The target is a recombinase family protein from Streptosporangium, possibly a single domain of it. Its site combines a largely hydrophobic helical surface with a loop rich in serine, threonine and glycine. The binder is a nanobody.

Target sequence: MTSPSELLDTSPTRAIGYMCIAADTDPVEIAQLREGISAYAAGKGLHLLDVLIDTSGAGTSAFAELIEALREQDASVVIVPAITHLARFPGLQQALIGLLKDARALVMEIVPQVIPLQHDGGQL

Starting nanobody: QVQLVESGGGLVQPGGRLRLSCAASGFTELIFMMQWYRQSPGTERELVAAIIMSIGVADYGDSVKGRFTISRDNAKTTVYLEMNSLKPEDTATYYCSASVRGRDYWGRGTQVTVSS

The predicted pose of the binder on its target:
Amino acid sequence: MTSPSELLDTSPTRAIGYMCIAADTDPVEIAQLREGISAYAAGKGLHLLDVLIDTSGAGTSAFAELIEALREQDASVVIVPAITHLARFPGLQQALIGLLKDARALVMEIVPQVIPLQHDGGQL
Amino acid sequence: QVQLVESGGGLVQPGGRLRLSCAASGFTELIFMMQWYRQSPGTERELVAAIIMSIGVADYGDSVKGRFTISRDNAKTTVYLEMNSLKPEDTATYYCSASVRGRDYWGRGTQVTVSS
Repeated sequence: MTSPSELLDTSPTRAIGYMCIAADTDPVEIAQLREGISAYAAGKGLHLLDVLIDTSGAGTSAFAELIEALREQDASVVIVPAITHLARFPGLQQALIGLLKDARALVMEIVPQVIPLQHDGGQL
Repeated sequence: QVQLVESGGGLVQPGGRLRLSCAASGFTELIFMMQWYRQSPGTERELVAAIIMSIGVADYGDSVKGRFTISRDNAKTTVYLEMNSLKPEDTATYYCSASVRGRDYWGRGTQVTVSS
């Protein structure tokens, strides 16, 4: 847990990647998602510690593991390919973001939802 | 032994109501989330409702929002699905699922049939 009082700390912010995939996902696609998380972290100057992958039928079993990993590894950023990797339903997505915030972690999306021009609130 | 037991299914007329229960037992770790899924023959399993056990936040699939309510009783480690205004298209086997750190558990399912 990085102390706010360490203003001279030059260490990169510590991050964990998180993605949810179907169990039968093509290994090439899995590798592309992993590389995307790694490249995103590098581009943002983040120290990527691990990538957790949820392949369960329920789609959220690895989230509790993510919470523990953030604490154990003193990480404050979660990188996801898109917000749908956290949960299928929007209300759950917001609740899980709130739980991550309570654990002092922020969610960063590699590919924010495309915001339609001039028509609705869109996804970020 | 870890176990999820669904109950409360049955045959009901359109417009009727049912209450499903899922009792969890044998878990040595706290359950993070419990969900209800349903599946009709020849279709993919559909997530119907889910609830985060620690904070009680729930959400629903569009096809059931406003008609179904998921709730929890943490003292009994049980979740419920209150099903109102039932339609023939709600006919399915309903499965309970529990997500525990790094692992999912599934019940055997309970049948709901909505027919006149």

All structures and binding effects described here come from computational prediction, with no laboratory test behind them. Numbering runs sequentially along each chain, without an antibody scheme. Target residues are marked as such; all others are the nanobody's.

Each candidate is made from, and compared with, the best design so far, called the incumbent. The starting nanobody holds that place until a candidate outranks it.

## Candidate 1

Problem. I55, in CDR2, packs against target L99. Is I55K a predicted gain, a loss, or neutral for binding?

Solution. Neutral. K55 still lies against target L99, probably because lysine's hydrocarbon stem can stand in for isoleucine. Elsewhere, D104 gains a hydrogen bond to target S61 but nears the like charge of target D54.

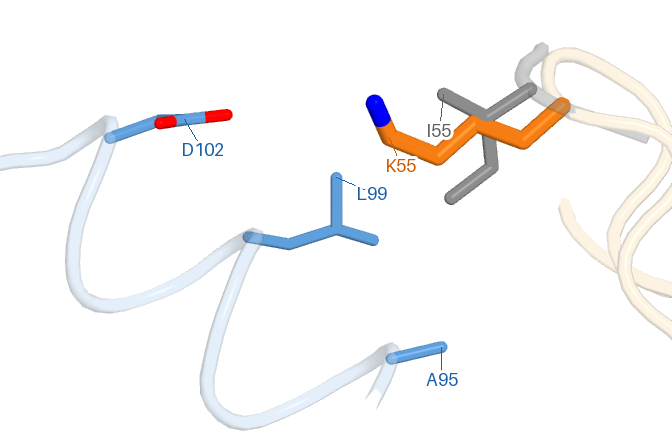
I55K near target A95, L99 and D102, with the old side chain gray, the new one orange and target residues blue. These views use one predicted model apiece and draw its polar contacts as dashes; the discussion ignores those that don't recur across predictions.

## Candidate 2

Problem. G102, in CDR3, shares a backbone hydrogen bond with target S61. True or false: G102R strengthens predicted binding.

Solution. False; it is essentially unchanged. R102 keeps that bond, packs on target A62 and E65, forms a salt bridge with the latter, and hydrogen-bonds to target I53's backbone. These contacts do not explain the lack of gain.

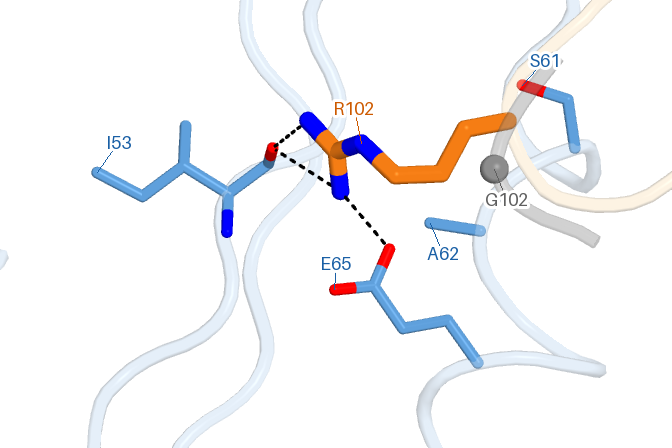
G102R with target I53, S61, A62 and E65.

## Candidate 3

Problem. F32 in CDR1 rests on target F63, L96 and L99. In CDR2, A50 grazes target L92, while D59 packs on target F89, G91 and L92 and hydrogen-bonds to the glycine's backbone. Which is predicted to bind more strongly, F32Y/A50G/D59N or the incumbent?

Solution. The incumbent, by far. The candidate has no dependable pose. Tyrosine's hydroxyl may suit the hydrophobic patch poorly, but no change is isolated.

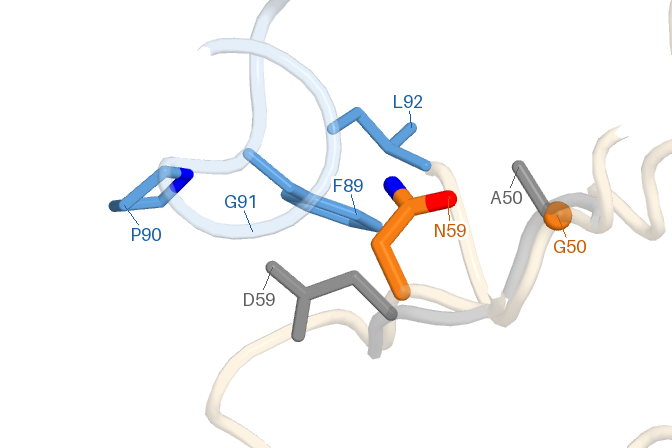
D59N and A50G, overlaid on the incumbent's pose, near target F89, G91 and L92.

## Candidate 4

Problem. A50 skims target L92, I55 meets target L99, and D104 in CDR3 hydrogen-bonds to target S56. Would A50Y/I55M/D104Y leave predicted binding unaffected?

Solution. No, it would drop sharply, and the binding mode becomes uncertain. Since position 55 tolerates lysine, crowding by either tyrosine seems the likelier cause.

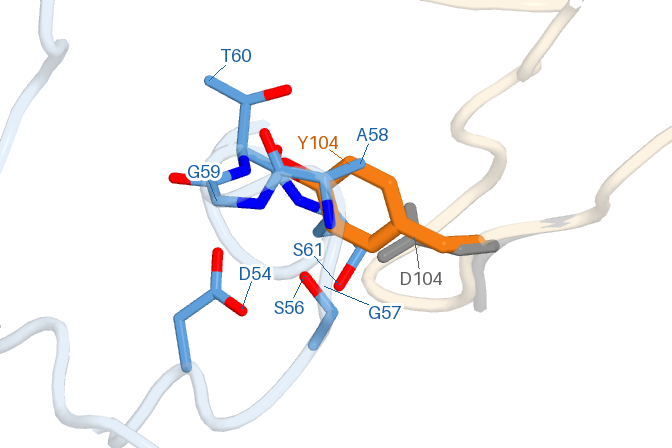
D104Y, overlaid on the incumbent's pose, beside target D54 and S56 through S61.

## Candidate 5

Problem. F32 covers target F63, L96 and L99, I55 touches target L99, and V57 in CDR2 lies on target A95. Label F32P/I55N/V57I a predicted gain, a loss, or neutral.

Solution. A large loss, with no reliable placement. Proline removes the aromatic ring and constrains the backbone, making it a plausible but unproven cause.

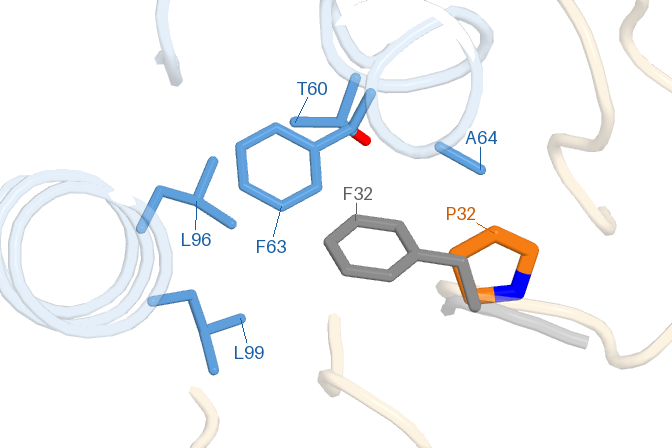
F32P with target T60, F63, L96 and L99.

## Candidate 6

Problem. A50 sits at the edge of target L92. G102 bonds to target S61 through its backbone, and R103 brushes the same serine. True or false: A50Q/G102L/R103Y improves modelled binding.

Solution. False; it gets far weaker, and no convincing complex emerges. Position 102 accepts arginine, so size alone is an unlikely problem there. Glutamine may fit badly at position 50.

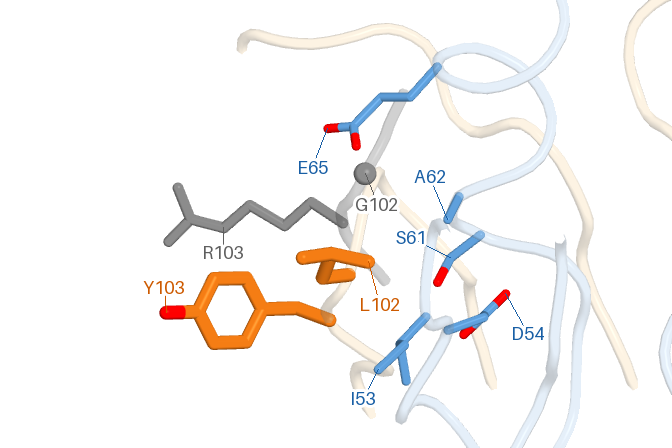
G102L and R103Y near target I53, S61, A62 and E65.

## Candidate 7

Problem. I52 in CDR2 packs on target L92 and L99, D59 bonds to target G91, and S99 in CDR3 hydrogen-bonds to target T60. Rank I52H/D59T/S99T against the incumbent for predicted binding.

Solution. The incumbent is much stronger; the candidate's position is unresolved. Polar histidine may be a poor partner for leucines, and threonine may miss aspartate's hydrogen bond.

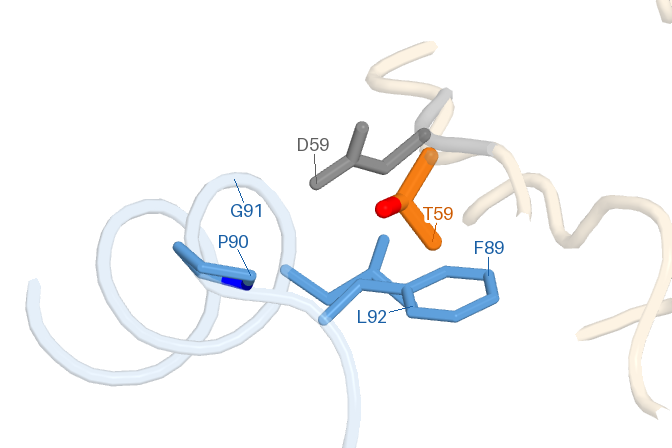
D59T, overlaid on the incumbent's pose, beside target F89 through L92.

## Candidate 8

Problem. V100, in CDR3, has only slight contact with target S61. Is it true that V100G leaves predicted binding unaffected?

Solution. Yes, essentially. G100 meets that serine just as lightly, suggesting that the valine side chain contributes little. The starting design remains the incumbent.

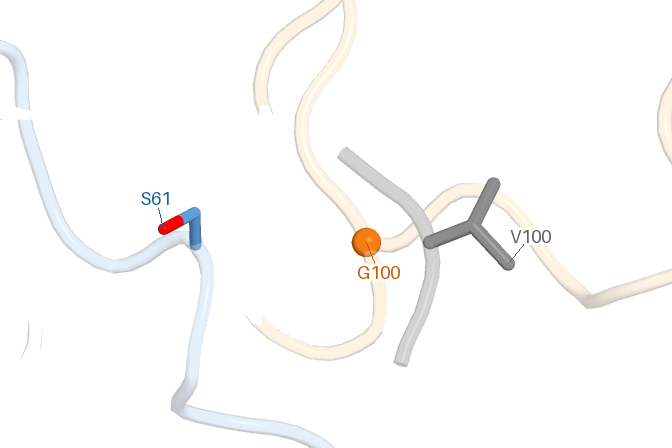
V100G beside target S61.

## Candidate 9

Problem. S99 hydrogen-bonds to target T60, R103 grazes target S61, and D104 hydrogen-bonds to target S56. Is S99G/R103W/D104I a gain, a loss, or neutral for computed binding?

Solution. A gain, and all three changes carry forward. G99 and W103 only skim target S61, and I104 packs on target S56 without a hydrogen bond. However, F32 now reaches target T60, and R101 forms a backbone hydrogen bond with target S61. CDR3 may settle better against the loop, though no single change can take the credit.

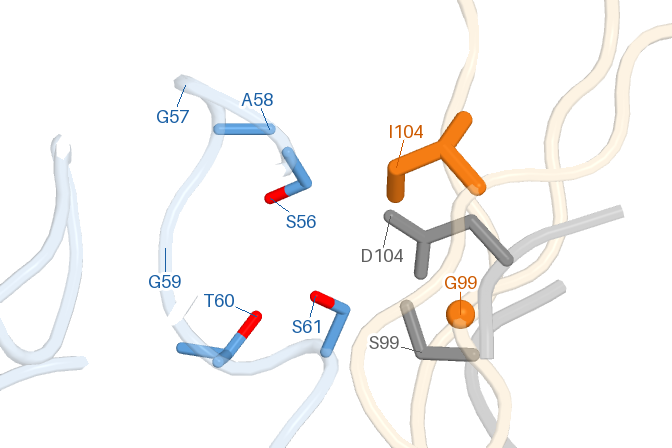
D104I and S99G along target S56 through S61.

## Candidate 10

Problem. Q35, in CDR1, brushes target A58, R101 bonds to target S61's backbone, and I104 rests on target S56. True or false: Q35R/R101Q/I104D strengthens predicted binding.

Solution. False; it weakens. R35 packs on target A58 and D104 hydrogen-bonds to target S61, but Q101 loses the backbone bond. That loss may outweigh the additions.

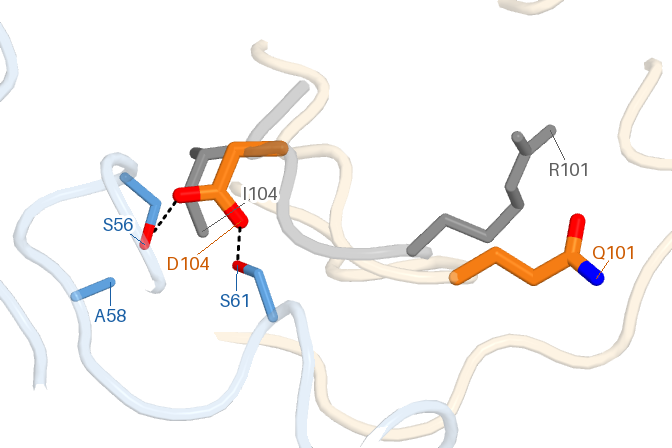
I104D and R101Q with target S56, A58 and S61.

## Candidate 11

Problem. M33, in CDR1, packs on target T60 and L92, D59 bonds to target G91, and V100 grazes target S61. Which is expected to bind more strongly, M33F/D59E/V100Y or the incumbent?

Solution. The incumbent, by a wide margin; the candidate finds no trustworthy pose. A rigid ring may crowd position 33, and glutamate retains aspartate's charge but may overreach its partner.

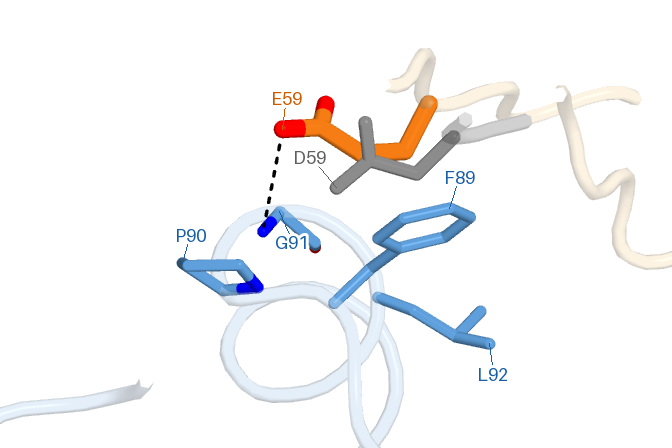
D59E beside target F89 through L92.

## Candidate 12

Problem. D59 lies against target F89, G91 and L92, W103 skims target S61, and I104 touches target S56. Would D59Y/W103Y/I104T leave modelled binding as it is?

Solution. No, it would fall steeply, leaving the arrangement in doubt. Tyrosine probably cannot copy aspartate's close approach to the target backbone, although the CDR3 changes may contribute.

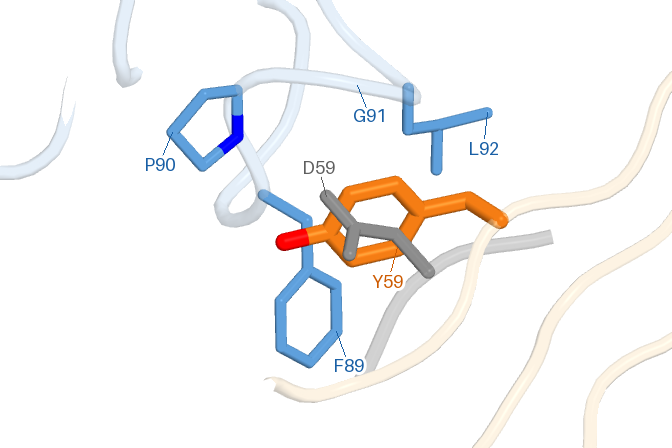
D59Y with target F89 through L92.

## Candidate 13

Problem. M33 packs against target T60 and L92. Label M33A a gain, a loss, or neutral for predicted binding.

Solution. A gain, and it joins the incumbent. A33 hardly reaches target T60 and D59 loses contact with target L92, but A50 now packs on target F89. This change stands alone, so the credit is its own. Removing methionine's bulk probably lets the surrounding surfaces seat better.

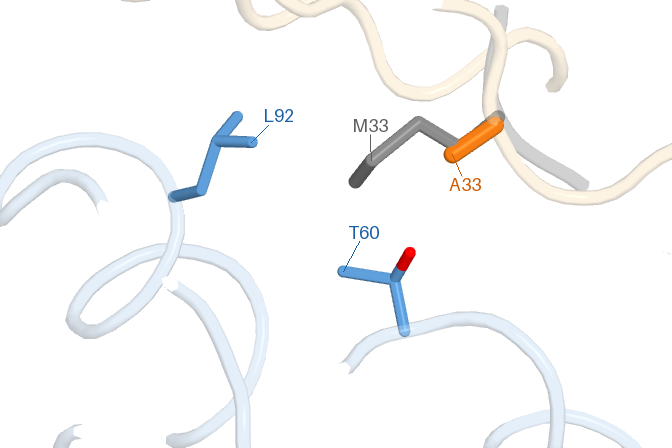
M33A with target T60 and L92.

## Candidate 14

Problem. I52 now packs on target L92 and L96, D59 on target F89 and G91, and I104 on target S56. True or false: I52T/D59F/I104E improves predicted binding.

Solution. False; it is far weaker, with no credible pose. Threonine offers the leucines less hydrophobic surface, and phenylalanine's ring cannot replace aspartate's hydrogen bond. Either could matter.

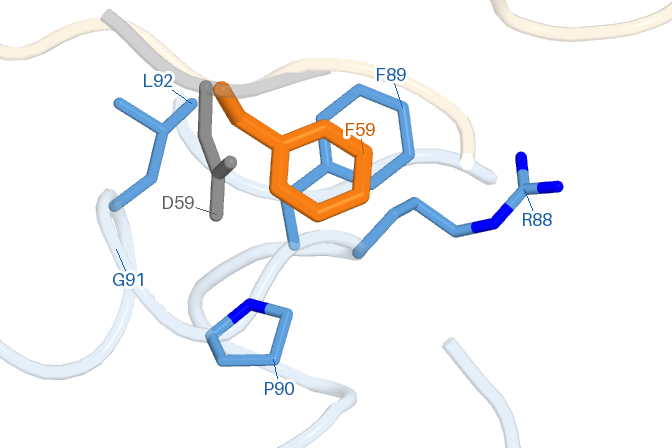
D59F, overlaid on the incumbent's pose, beside target R88 through L92.

## Candidate 15

Problem. F32 contacts target T60, F63, L96 and L99, A33 grazes target T60, and D59 bonds to target G91. Rank F32S/A33L/D59N against the incumbent for computed binding.

Solution. The incumbent is far ahead, and the candidate cannot be placed reliably. Serine likely leaves the hydrophobic patch uncovered, while leucine restores bulk where trimming helped.

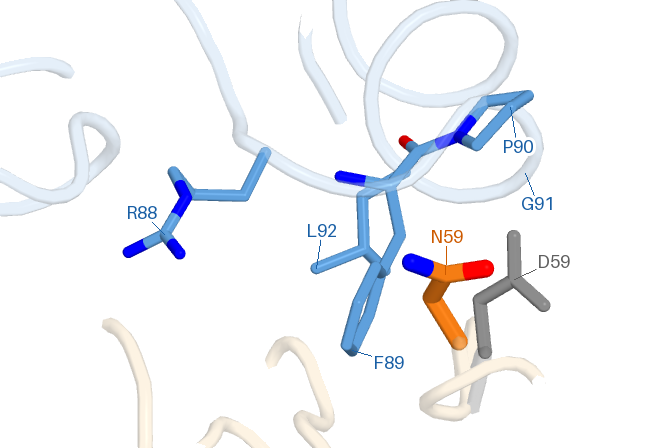
D59N, overlaid on the incumbent's pose, near target R88 through L92.

## Candidate 16

Problem. A33 brushes target T60, D59 bonds to target G91, and G102 now makes backbone hydrogen bonds with target T55 and S61. Would predicted binding be unaffected by A33M/D59G/G102P?

Solution. No, it would drop greatly, and no pose is dependable. All three changes are suspect: methionine reverses a gain, glycine removes the carboxylate, and proline has no backbone NH to donate.

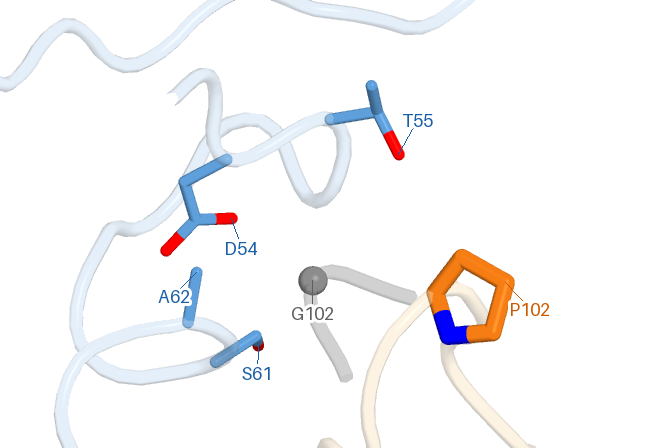
G102P, overlaid on the incumbent's pose, with target D54, T55, S61 and A62.

## Candidate 17

Problem. V57 packs on target A95 and G99 skims target S61. R101 bonds to that serine's backbone and forms a salt bridge with target E65. Is V57S/G99N/R101K a predicted gain, a loss, or neutral?

Solution. A large loss. N99 hydrogen-bonds to target T60, but S57 only grazes target L92 and A95, and K101 makes no lasting contact. F32 also loses target T60, A50 loses target F89, and G102 loses its backbone-to-backbone bond with target T55. The whole interface seems to loosen, despite the conserved charge at position 101.

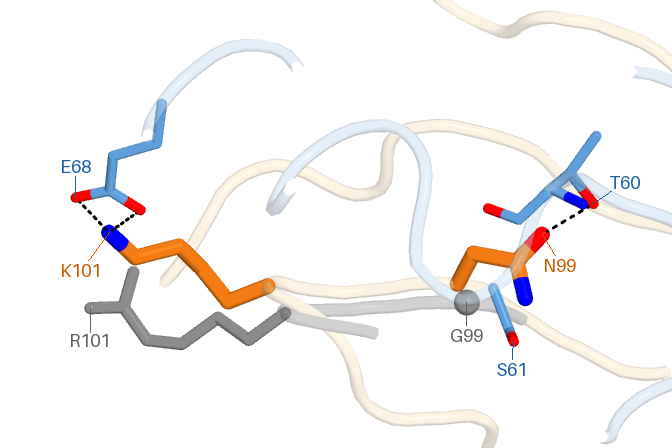
R101K and G99N near target T60, S61 and E68, with the old binder overlaid on the new pose.

## Candidate 18

Problem. F32 covers target T60, F63, L96 and L99, D59 bonds to target G91, and G99 lightly meets target S61. True or false: F32Y/D59Y/G99L strengthens modelled binding.

Solution. False; it becomes much weaker, without a settled binding mode. Both tyrosines appear in earlier losses, always with other changes, and leucine may crowd the target loop.

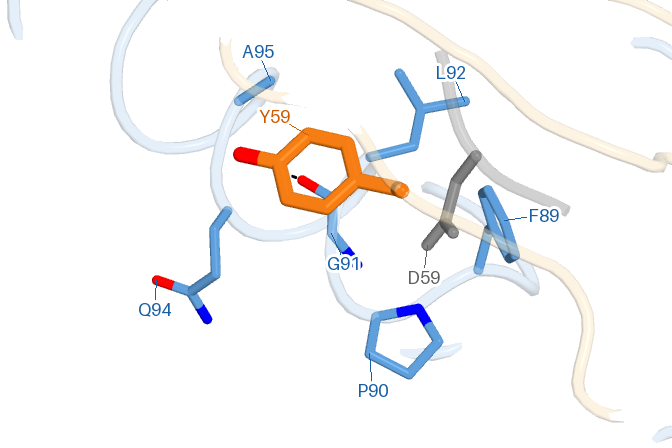
D59Y with target F89 through L92, Q94 and A95.

## Candidate 19

Problem. L30, in CDR1, has no consistent target contact, Q35 now grazes target T60, and I104 packs on target S56. Which is predicted to bind more strongly, L30S/Q35R/I104D or the incumbent?

Solution. The candidate, which becomes the incumbent. R35 packs on target A58 and hydrogen-bonds to target T60, S61 and the backbone of G59. D104 bonds to target S61, W103 packs on target T55, and S30 makes no steady contact.

Arginine's hydrogen-bond donors plausibly suit this oxygen-rich loop. Q35R and I104D also appear in candidate 10, which loses. Keeping R101 may make the difference, but A33 and S30 also distinguish the two.

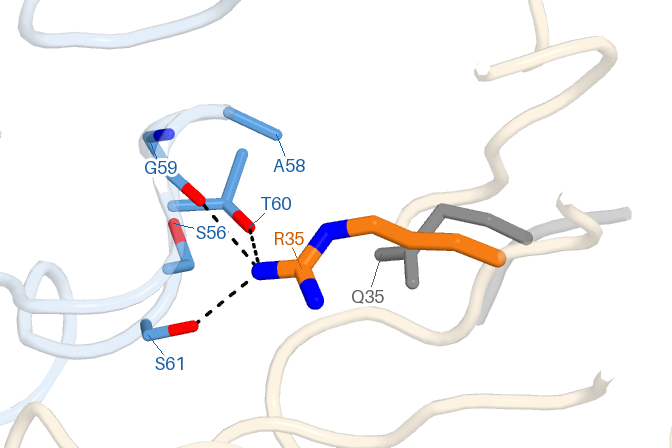
Q35R with target S56 and A58 through S61.

## What the target wants

The best design overall is candidate 19: QVQLVESGGGLVQPGGRLRLSCAASGFTESIFAMRWYRQSPGTERELVAAIIMSIGVADYGDSVKGRFTISRDNAKTTVYLEMNSLKPEDTATYYCSAGVRGWDYWGRGTQVTVSS

It carries L30S, M33A, Q35R, S99G and R103W, with position 104 back to aspartate. Its modelled interface is confident, and its predicted binding is far better than the starting design's.

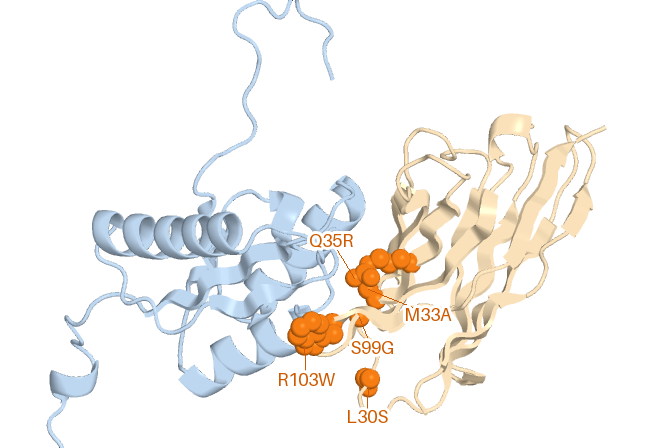
The final complex, with the target pale blue, the binder pale orange and side chains that differ from the start as orange spheres.

On the helical surface, the predictions favor hydrophobic side chains: F32 over target F63, L96 and L99, I52 against target L92 and L96, and V57 on target A95. Framework L47 and the small A50 meet target F89. They also favor keeping D59 at target G91's backbone, since every candidate replacing it does far worse, though always alongside other changes.

Along the target loop, they favor hydrogen bonds from R35, D104 and the backbones of R101 and G102. R101 also lies against target E65, and W103 against target T55. Small residues appear to suit positions 33 and 99, with alanine at 33 the only gain shown in isolation.

The predictions argue against bulk at 33 and 50, more polar residues at 32 and 52, proline at 32 or 102, and replacing R101, although most of these cautions rest on combined changes. I55K, V100G and G102R are tolerated in the starting design without predicted benefit, so extra contacts alone are no guide to a better binder.